Q: The target is a bacterial nucleotidyltransferase domain-containing protein: MIDLDEKHFEQIRSILEAIVPGARVLAFGSRVSGKAGKYSDLDLAVDAGRKLSLSELGRLKEAFSESDLPFLVDVIDWNDTEDYFRRIIAAKAVEIRSPTGLKHVSSSG

The starting binder is a nanobody, numbered sequentially rather than by an antibody scheme: QVQLQESGGGLVQPGGSLRLSCAASGTISRILAMGWYRQAPGKERELVASIMRDGDTNYAESVEGRFTISRDNVKNTLYLQMNSLKPEDTAMYYCRDMVRGSWGQGTQVTVSS

This is the structural model for those sequences.
């Protein structure tokens, strides 16, 4: 169970679909532990099955900063996180996005 | 905040093509991510294609190889080129600013023999 309004959840899903299509996403921290306030940060771990590029992380941070969400979204790369911390996350995390069938098509634009 | 309006839908036979357009009131080149979604009767709205500000694109498996998303920063317009259309592509199509959540009004695409 995650302490998050549905309209904010939909906006977060839209951003994740745009930037890291197909990635598994886990919520952790205060919004899943029952310790969240109204404006507590949302902590997300993004698992794309590989390390995220610097560009992908930058896009995520920029998109969440440009959104109208009333709280900060902190994003970490699951596949660039130490095993000890992954175990802490996994013990209480809530999966908010399962892997999807979207196919990434890179283009040098 | 950005106003979006789709056009270019219509009735087409299987195997046909259509190009959808999405005119934006704001500057499209500043939008980090835009996408086309579709909703068939009785189904949930699904992402069909997305394009990042730097040109990276993503497609649903059901349309990959047949649909091409693009944008023209001069005309301030997002496009969806749809080729080899199938009856399963019949839906209301919407463009969206995927970061701020703005939606267009939709344009109907109907593929029938």
């Amino acid at each position: 169970m995650i302490d998050l309004d549905e309209k904010h959840f939909e906006q977060i899903r839209s951003i994740l679909e745009a930037i890291v299509p197909g990635a598994r996403v886990l919520a952790f921290g205060s919004r899943v532990s029952g310790k969240a306030g109204k404006y507590s940060d949302l902590d997300l771990a993004v698992d794309a099955g590989r390390k995220l590029s610097l560009s992908e992380l930058g896009r995520l941070k920029e998109a969440f900063s440009e959104s109208d969400l009333p709280f900060l979204v902190d994003v970490i790369d699951w596949n660039d996180t130490e095993d000890y911390f992954r175990r802490i996350i996994a013990a209480k995390a809530v999966e908010i996005r399962s892997p999807t069938g979207l196919k990434h098509v890179s283009s040098s634009g | 905040q950005v106003q979006l309006q789709e056009s270019g839908g219509g009735l087409v036979q299987p195997g046909g093509s259509l190009r959808l357009s999405c005119a934006a009131s704001g500057t499209i080149s500043r939008i980090l991510a835009m996408g086309w979604y579709r909703q068939a009767p009785g189904k949930e709205r699904e992402l069909v294609a997305s394009i990042m500000r730097d040109g990276d694109t993503n497609y649903a498996e059901s349309v990959e190889g047949r649909f091409t998303i693009s944008r023209d920063n001069v005309k301030n317009t997002l496009y969806l080129q749809m080729n080899s259309l199938k009856p399963e592509d019949t839906a209301m199509y919407y463009c969206r600013d995927m970061v701020r959540g703005s939606w267009g009004q939709g344009t109907q695409v109907t593929v029938s023999s």

A: All structures and binding outcomes here are computed predictions, not measurements.

Q: Is the G55->Y + V99->L candidate a stronger or weaker binder than the starting design?

A: Weaker, by prediction, so the starting design remains the incumbent. Binder G55 in CDR2 hydrogen-bonds through its backbone to target S107, while V99 in CDR3 rests against target A63, E66 and S67. Larger side chains may crowd either spot, but the candidate cannot be placed reliably enough to tell.

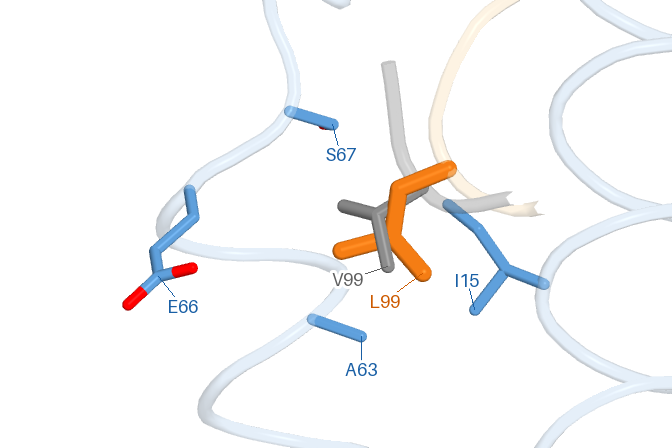
V99->L beside target I15, A63, E66 and S67, with the old side chain gray, the new one orange and target residues blue. Only one of the repeated predictions is pictured each time, with dashes for its possible hydrogen bonds; the text counts only contacts that most of the models share.

Q: What does S50->D + Y59->H do to the strength of the complex?

A: It is predicted to weaken it. Binder S50 only grazes target A18, while binder Y59 pairs backbones with target K103 and leans on V105. The new contacts are uncertain, though aspartate may be unwelcome near the target's acidic E17.

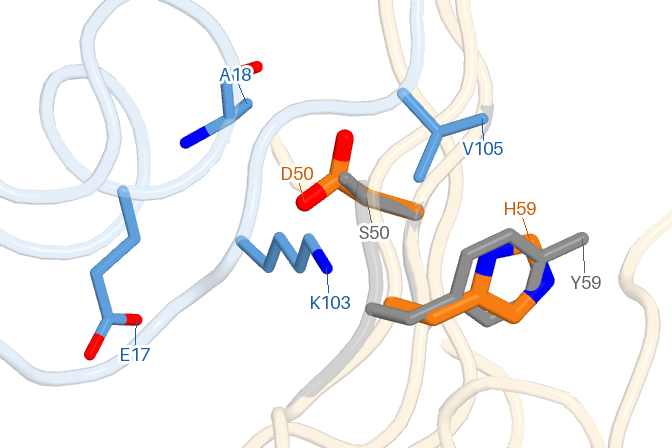
S50->D + Y59->H laid onto the incumbent's pose, with target E17, A18, K103 and V105.

Q: What happens to binding when the binder carries G55->L + R100->N?

A: Predicted binding deteriorates, and no dependable arrangement emerges. Binder R100 merely brushes target Q11, E66 and D68, so it has little contact to lose. Replacing the flexible glycine might strain its backbone bond to target S107, but the effects cannot be separated.

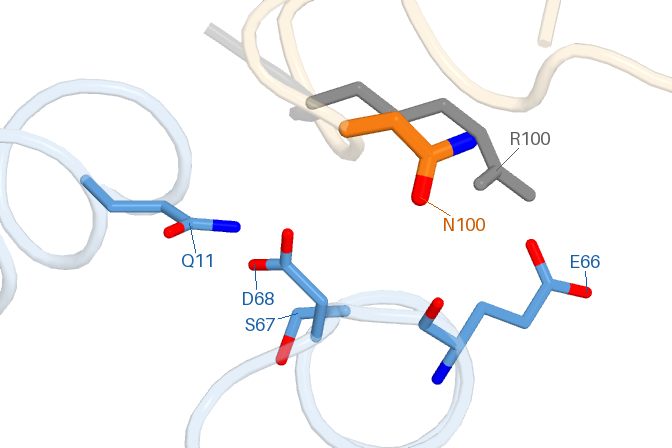
R100->N beside target Q11, E66, S67 and D68.

Q: How would you describe the impact of S50->L + G55->Q?

A: Negative, the prediction suggests. The binder's small serine near target A18 and its glycine bonded to target S107 both become larger residues, whose contacts are unresolved. Tyrosine, leucine and glutamine at position 55 all accompany setbacks, hinting that glycine suits this loop, although none is tested alone.

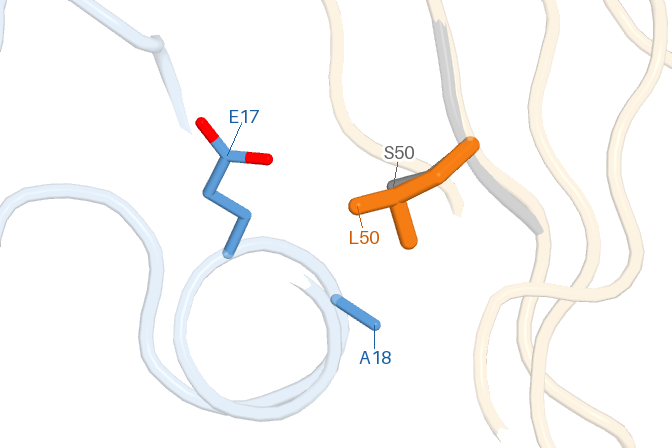
S50->L overlaid on the incumbent's pose, with target E17 and A18.

Q: Does S50->D + T57->H make a stronger or weaker binder than the incumbent?

A: A weaker one, as modelled. Binder T57 pairs its backbone with that of target V105 and also hydrogen-bonds to it through its side chain. Histidine may be unable to mimic that short hydroxyl, and aspartate again brings negative charge toward target E17. Without a trustworthy structure, both remain inferences.

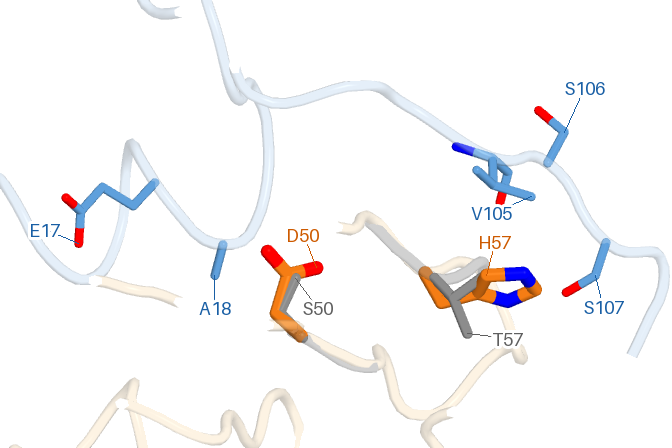
S50->D + T57->H laid onto the incumbent's pose, with target E17, A18, V105, S106 and S107.

Q: What does Y59->V + R100->G do to the complex?

A: It weakens it in the prediction, leaving the binder's placement unclear. Valine has less reach than the tyrosine lying against target V105. Glycine removes a side chain in light contact with target Q11, E66 and D68, and might also loosen CDR3.

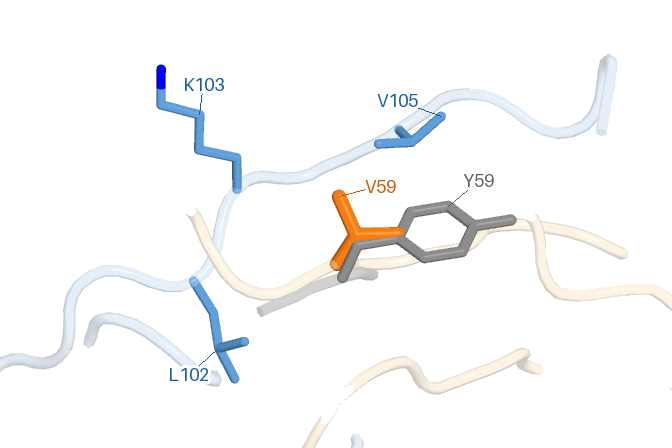
Y59->V beside target L102, K103 and V105.

Q: What happens to binding with L32->K + D54->F?

A: It is expected to deteriorate. Binder L32 in CDR1 lies against target E62 and A63, and binder D54 forms a salt bridge with target R59. The replacements have no reliable position, but phenylalanine cannot keep that charge pairing, and lysine may fit the helix surface less well than leucine.

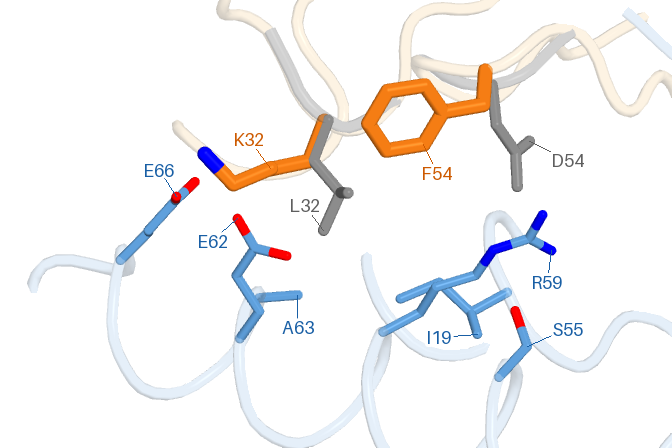
L32->K + D54->F overlaid on the incumbent's pose, with target R59, E62, A63 and neighbours.

Q: What is the impact of D54->S + Y59->H?

A: Most likely negative, according to the prediction. Serine removes the charge that pairs with target R59, and histidine alters the ring resting on target V105. The lost salt bridge is a plausible cause, but the candidate's geometry is too uncertain to confirm it.

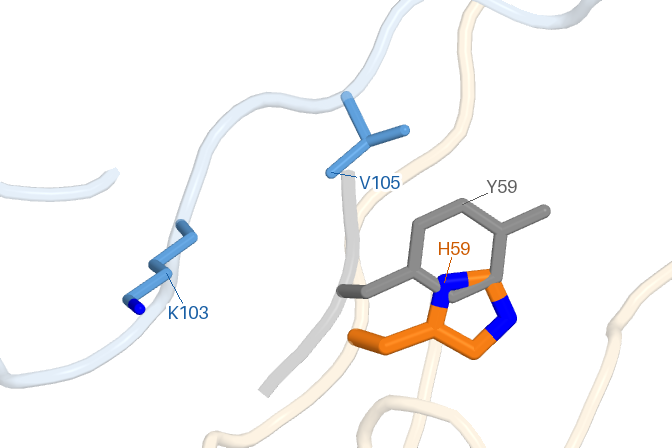
Y59->H beside target K103 and V105.

Q: Is the S50->T + R96->E candidate stronger or weaker than the incumbent?

A: It is predicted to bind more weakly, with no settled orientation. Threonine adds a methyl group near target A18. Glutamate replaces the CDR3 arginine that hydrogen-bonds to target S14, and this charge reversal could both disrupt that bond and repel target E10.

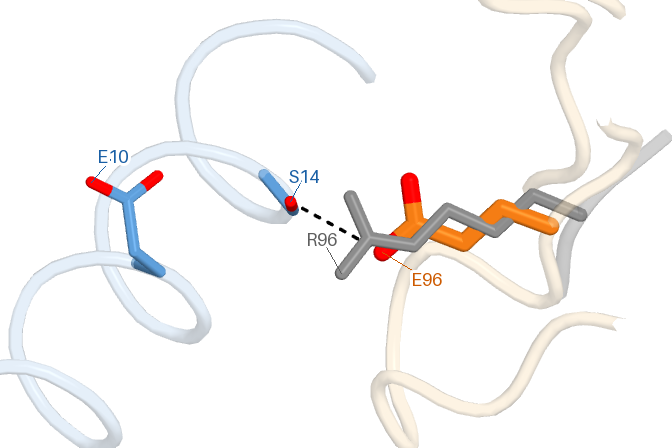
R96->E beside target E10 and S14.

Q: What does M98->I + R100->K do to the strength of the complex?

A: It strengthens the modelled complex, and both substitutions enter the incumbent. Binder M98 has a backbone bond to target S14 and touches E17 and A18; the branched isoleucine instead nestles against target S14, I15 and A18. Where binder R100 only skims the surface, lysine hydrogen-bonds to the backbone of target E66 and forms a salt bridge with D68, a natural match for this acidic patch. Elsewhere, binder E64 gains contact with target V105, while binder M52 leaves target I19. Either substitution could drive the gain.

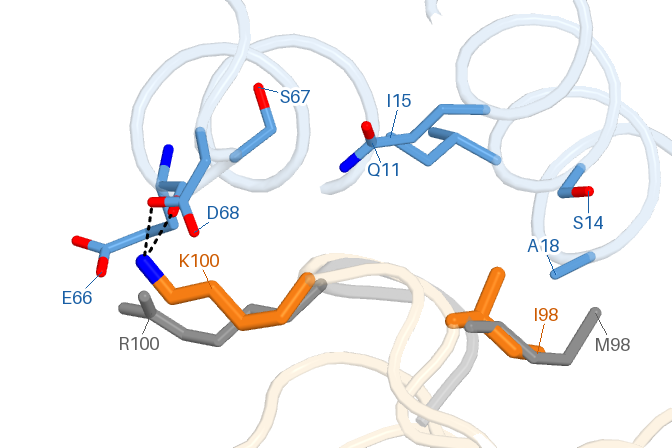
M98->I + R100->K with target S14, I15, A18, E66 and D68.

Q: What happens when this incumbent carries T57->E + K100->H?

A: Predicted binding deteriorates sharply. The binder gives up the hydroxyl bonded to target V105 and the lysine engaging target E66 and D68. The new contacts cannot be assigned, but histidine, shorter and mostly neutral, seems a poor replacement in a salt bridge.

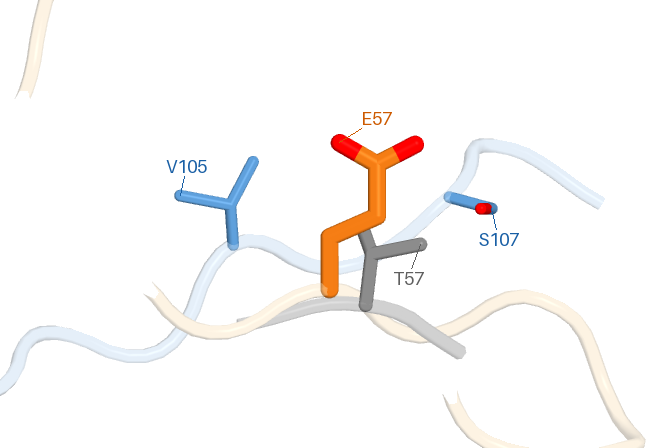
T57->E beside target V105 and S107.

Q: How would you describe the impact of Y59->M + V99->S?

A: Negative, as computed, with no clear docking arrangement. Methionine replaces the aromatic ring against target V105. Serine, small and polar, probably covers less of target A63, E66 and S67 than valine does, although it could in principle keep the backbone bond to target Q11.

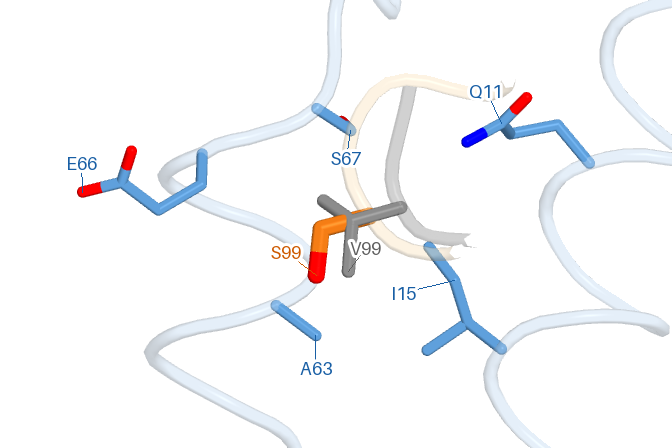
V99->S beside target Q11, I15, A63, E66 and S67.

Q: Is the S50->T + D56->N candidate a stronger or weaker binder?

A: Neither: it is predicted to be about on par, so the incumbent stays. Threonine sits more fully against target A18 than serine does, and binder M52 regains target I19. Asparagine loses the salt bridge to target R59 and only grazes H104 and S107. Better packing may offset the lost charge pairing.

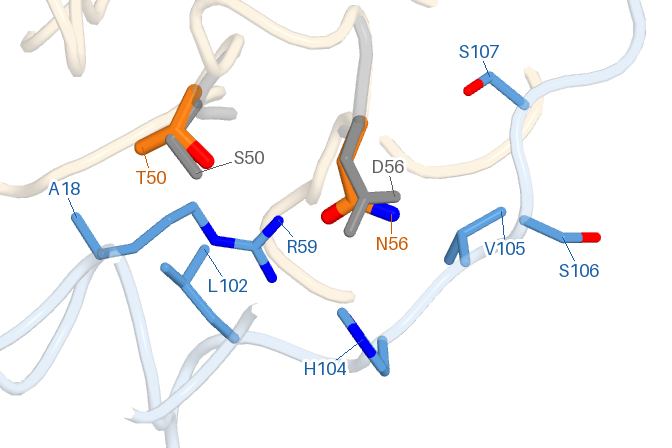
S50->T + D56->N with target A18, R59, H104, S107 and neighbours.

Q: What does Y59->V + V99->L do to the complex?

A: It greatly weakens it in the prediction. The substitutions alter the side chains facing target V105 and the target patch of A63, E66 and S67, and no credible placement results. Setbacks with both leucine and serine suggest that valine fits position 99 well, though each comes with another substitution.

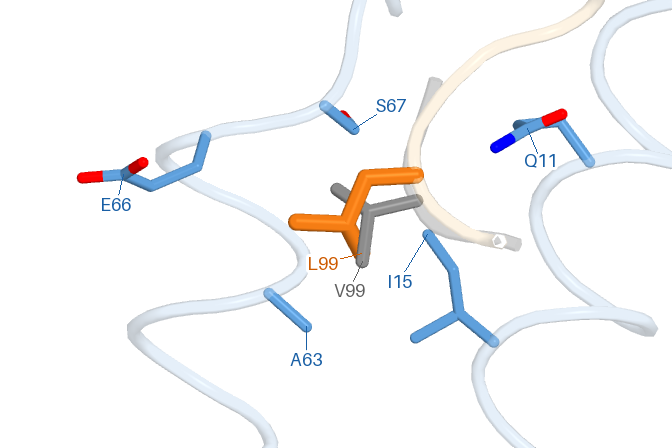
V99->L beside target Q11, I15, A63, E66 and S67.

Q: What happens to binding when the binder carries A33->I + Y59->N?

A: Predicted binding improves, making this the incumbent. Binder A33 in CDR1 has no consistent contact, whereas isoleucine reaches the hydrophobic target residues A18 and I19. Asparagine does not reliably keep tyrosine's contacts with target K103 and V105. Binder M52 shifts from target A18 to I19, and binder E64 loses target V105. The added hydrophobic packing plausibly outweighs these losses, though no candidate isolates it.

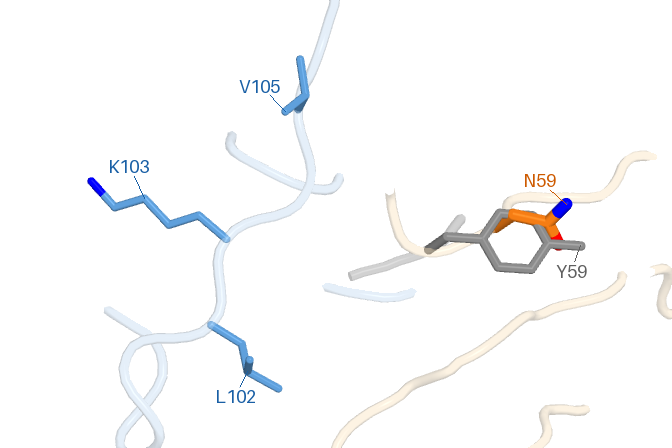
Y59->N beside target L102, K103 and V105.

Q: What is the impact of D54->G + G101->L?

A: Strongly negative, by prediction. The binder again loses an aspartate paired with target R59, while leucine adds bulk in CDR3 where glycine scarcely meets target Q11. Lost attraction and crowding could both matter, but the resulting interface is undetermined.

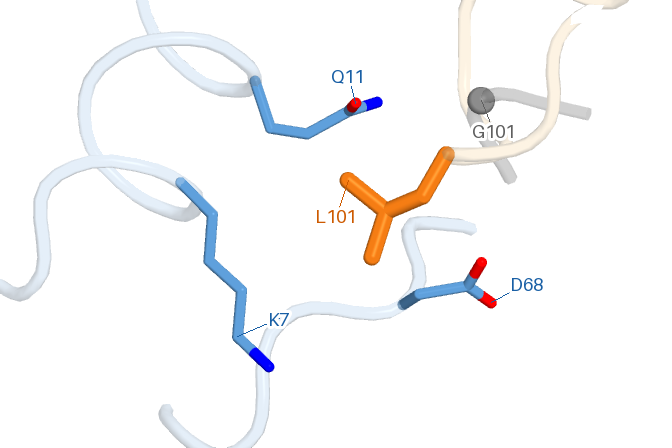
G101->L beside target K7, Q11 and D68.

Q: Is the S50->R + D56->E candidate stronger or weaker than the incumbent?

A: Far stronger in predicted binding, and both substitutions are kept. Where serine only brushes target A18, arginine lies against it and hydrogen-bonds to its backbone. Glutamate preserves the salt bridge to target R59, though not aspartate's packing there. Binder N58 trades a hydrogen bond to the backbone of target A18 for one to that of K103, against which it also rests, and binder L32 moves from target A63 to E66.

The new arginine sits close to the like-charged target R59, a repulsion that nearby binder acids may soften. These contacts only partly explain so large a gain, and neither substitution can take sole credit.

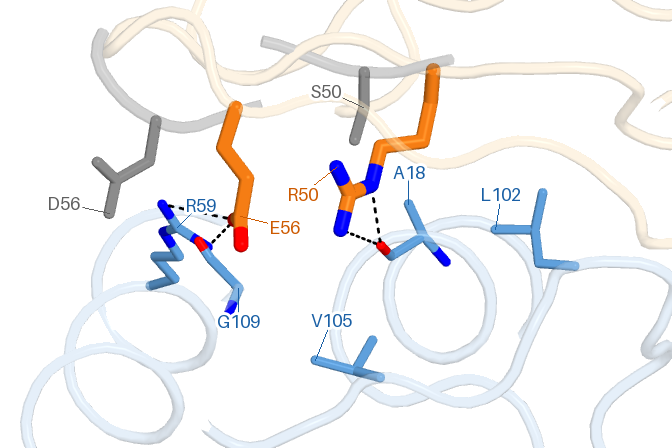
S50->R + D56->E with target A18, R59, L102, V105 and G109.

Q: Which design is best overall?

A: The one carrying A33->I + S50->R + D56->E + Y59->N + M98->I + R100->K, predicted to bind far better than the start: QVQLQESGGGLVQPGGSLRLSCAASGTISRILIMGWYRQAPGKERELVARIMRDGETNNAESVEGRFTISRDNVKNTLYLQMNSLKPEDTAMYYCRDIVKGSWGQGTQVTVSS

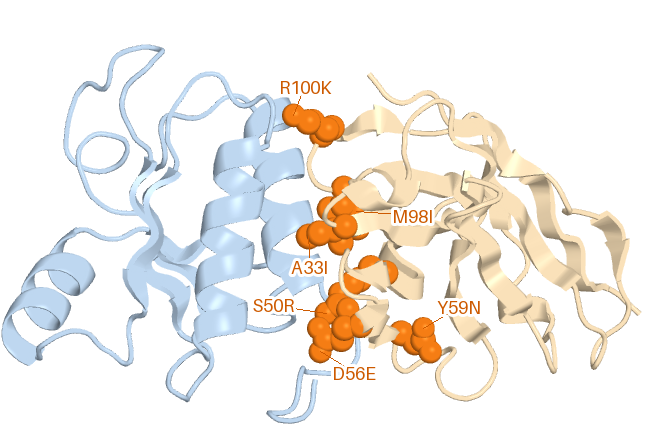
The whole final complex, with the target pale blue, the binder pale orange and side chains that differ from the start as orange spheres.

Q: What does this target want from a binder?

A: The predictions favor branched hydrophobic side chains against its helices: binder I33 and I98 around target I15, A18 and I19, and binder V99 by target A63, with binder L32 and M52 adding packing. They also favor matched charges, with binder D54 and E56 facing target R59, binder E64 facing target K103, and binder R53, R96 and K100 facing target E62, E10 and D68, respectively.

The target's backbone offers further holds. Binder R50 bonds to target A18, and binder N58, N59 and E61 bond to the target loop at K103 and G101. Binder position 59 shows its backbone pairing again in the final model, so an aromatic ring there appears dispensable.

The predictions argue against removing the binder's charge at 54, reversing it at 96, placing aspartate at 50, enlarging G55 or G101, or replacing T57 or V99. Because the substitutions all come in pairs, these preferences for individual positions remain inferences.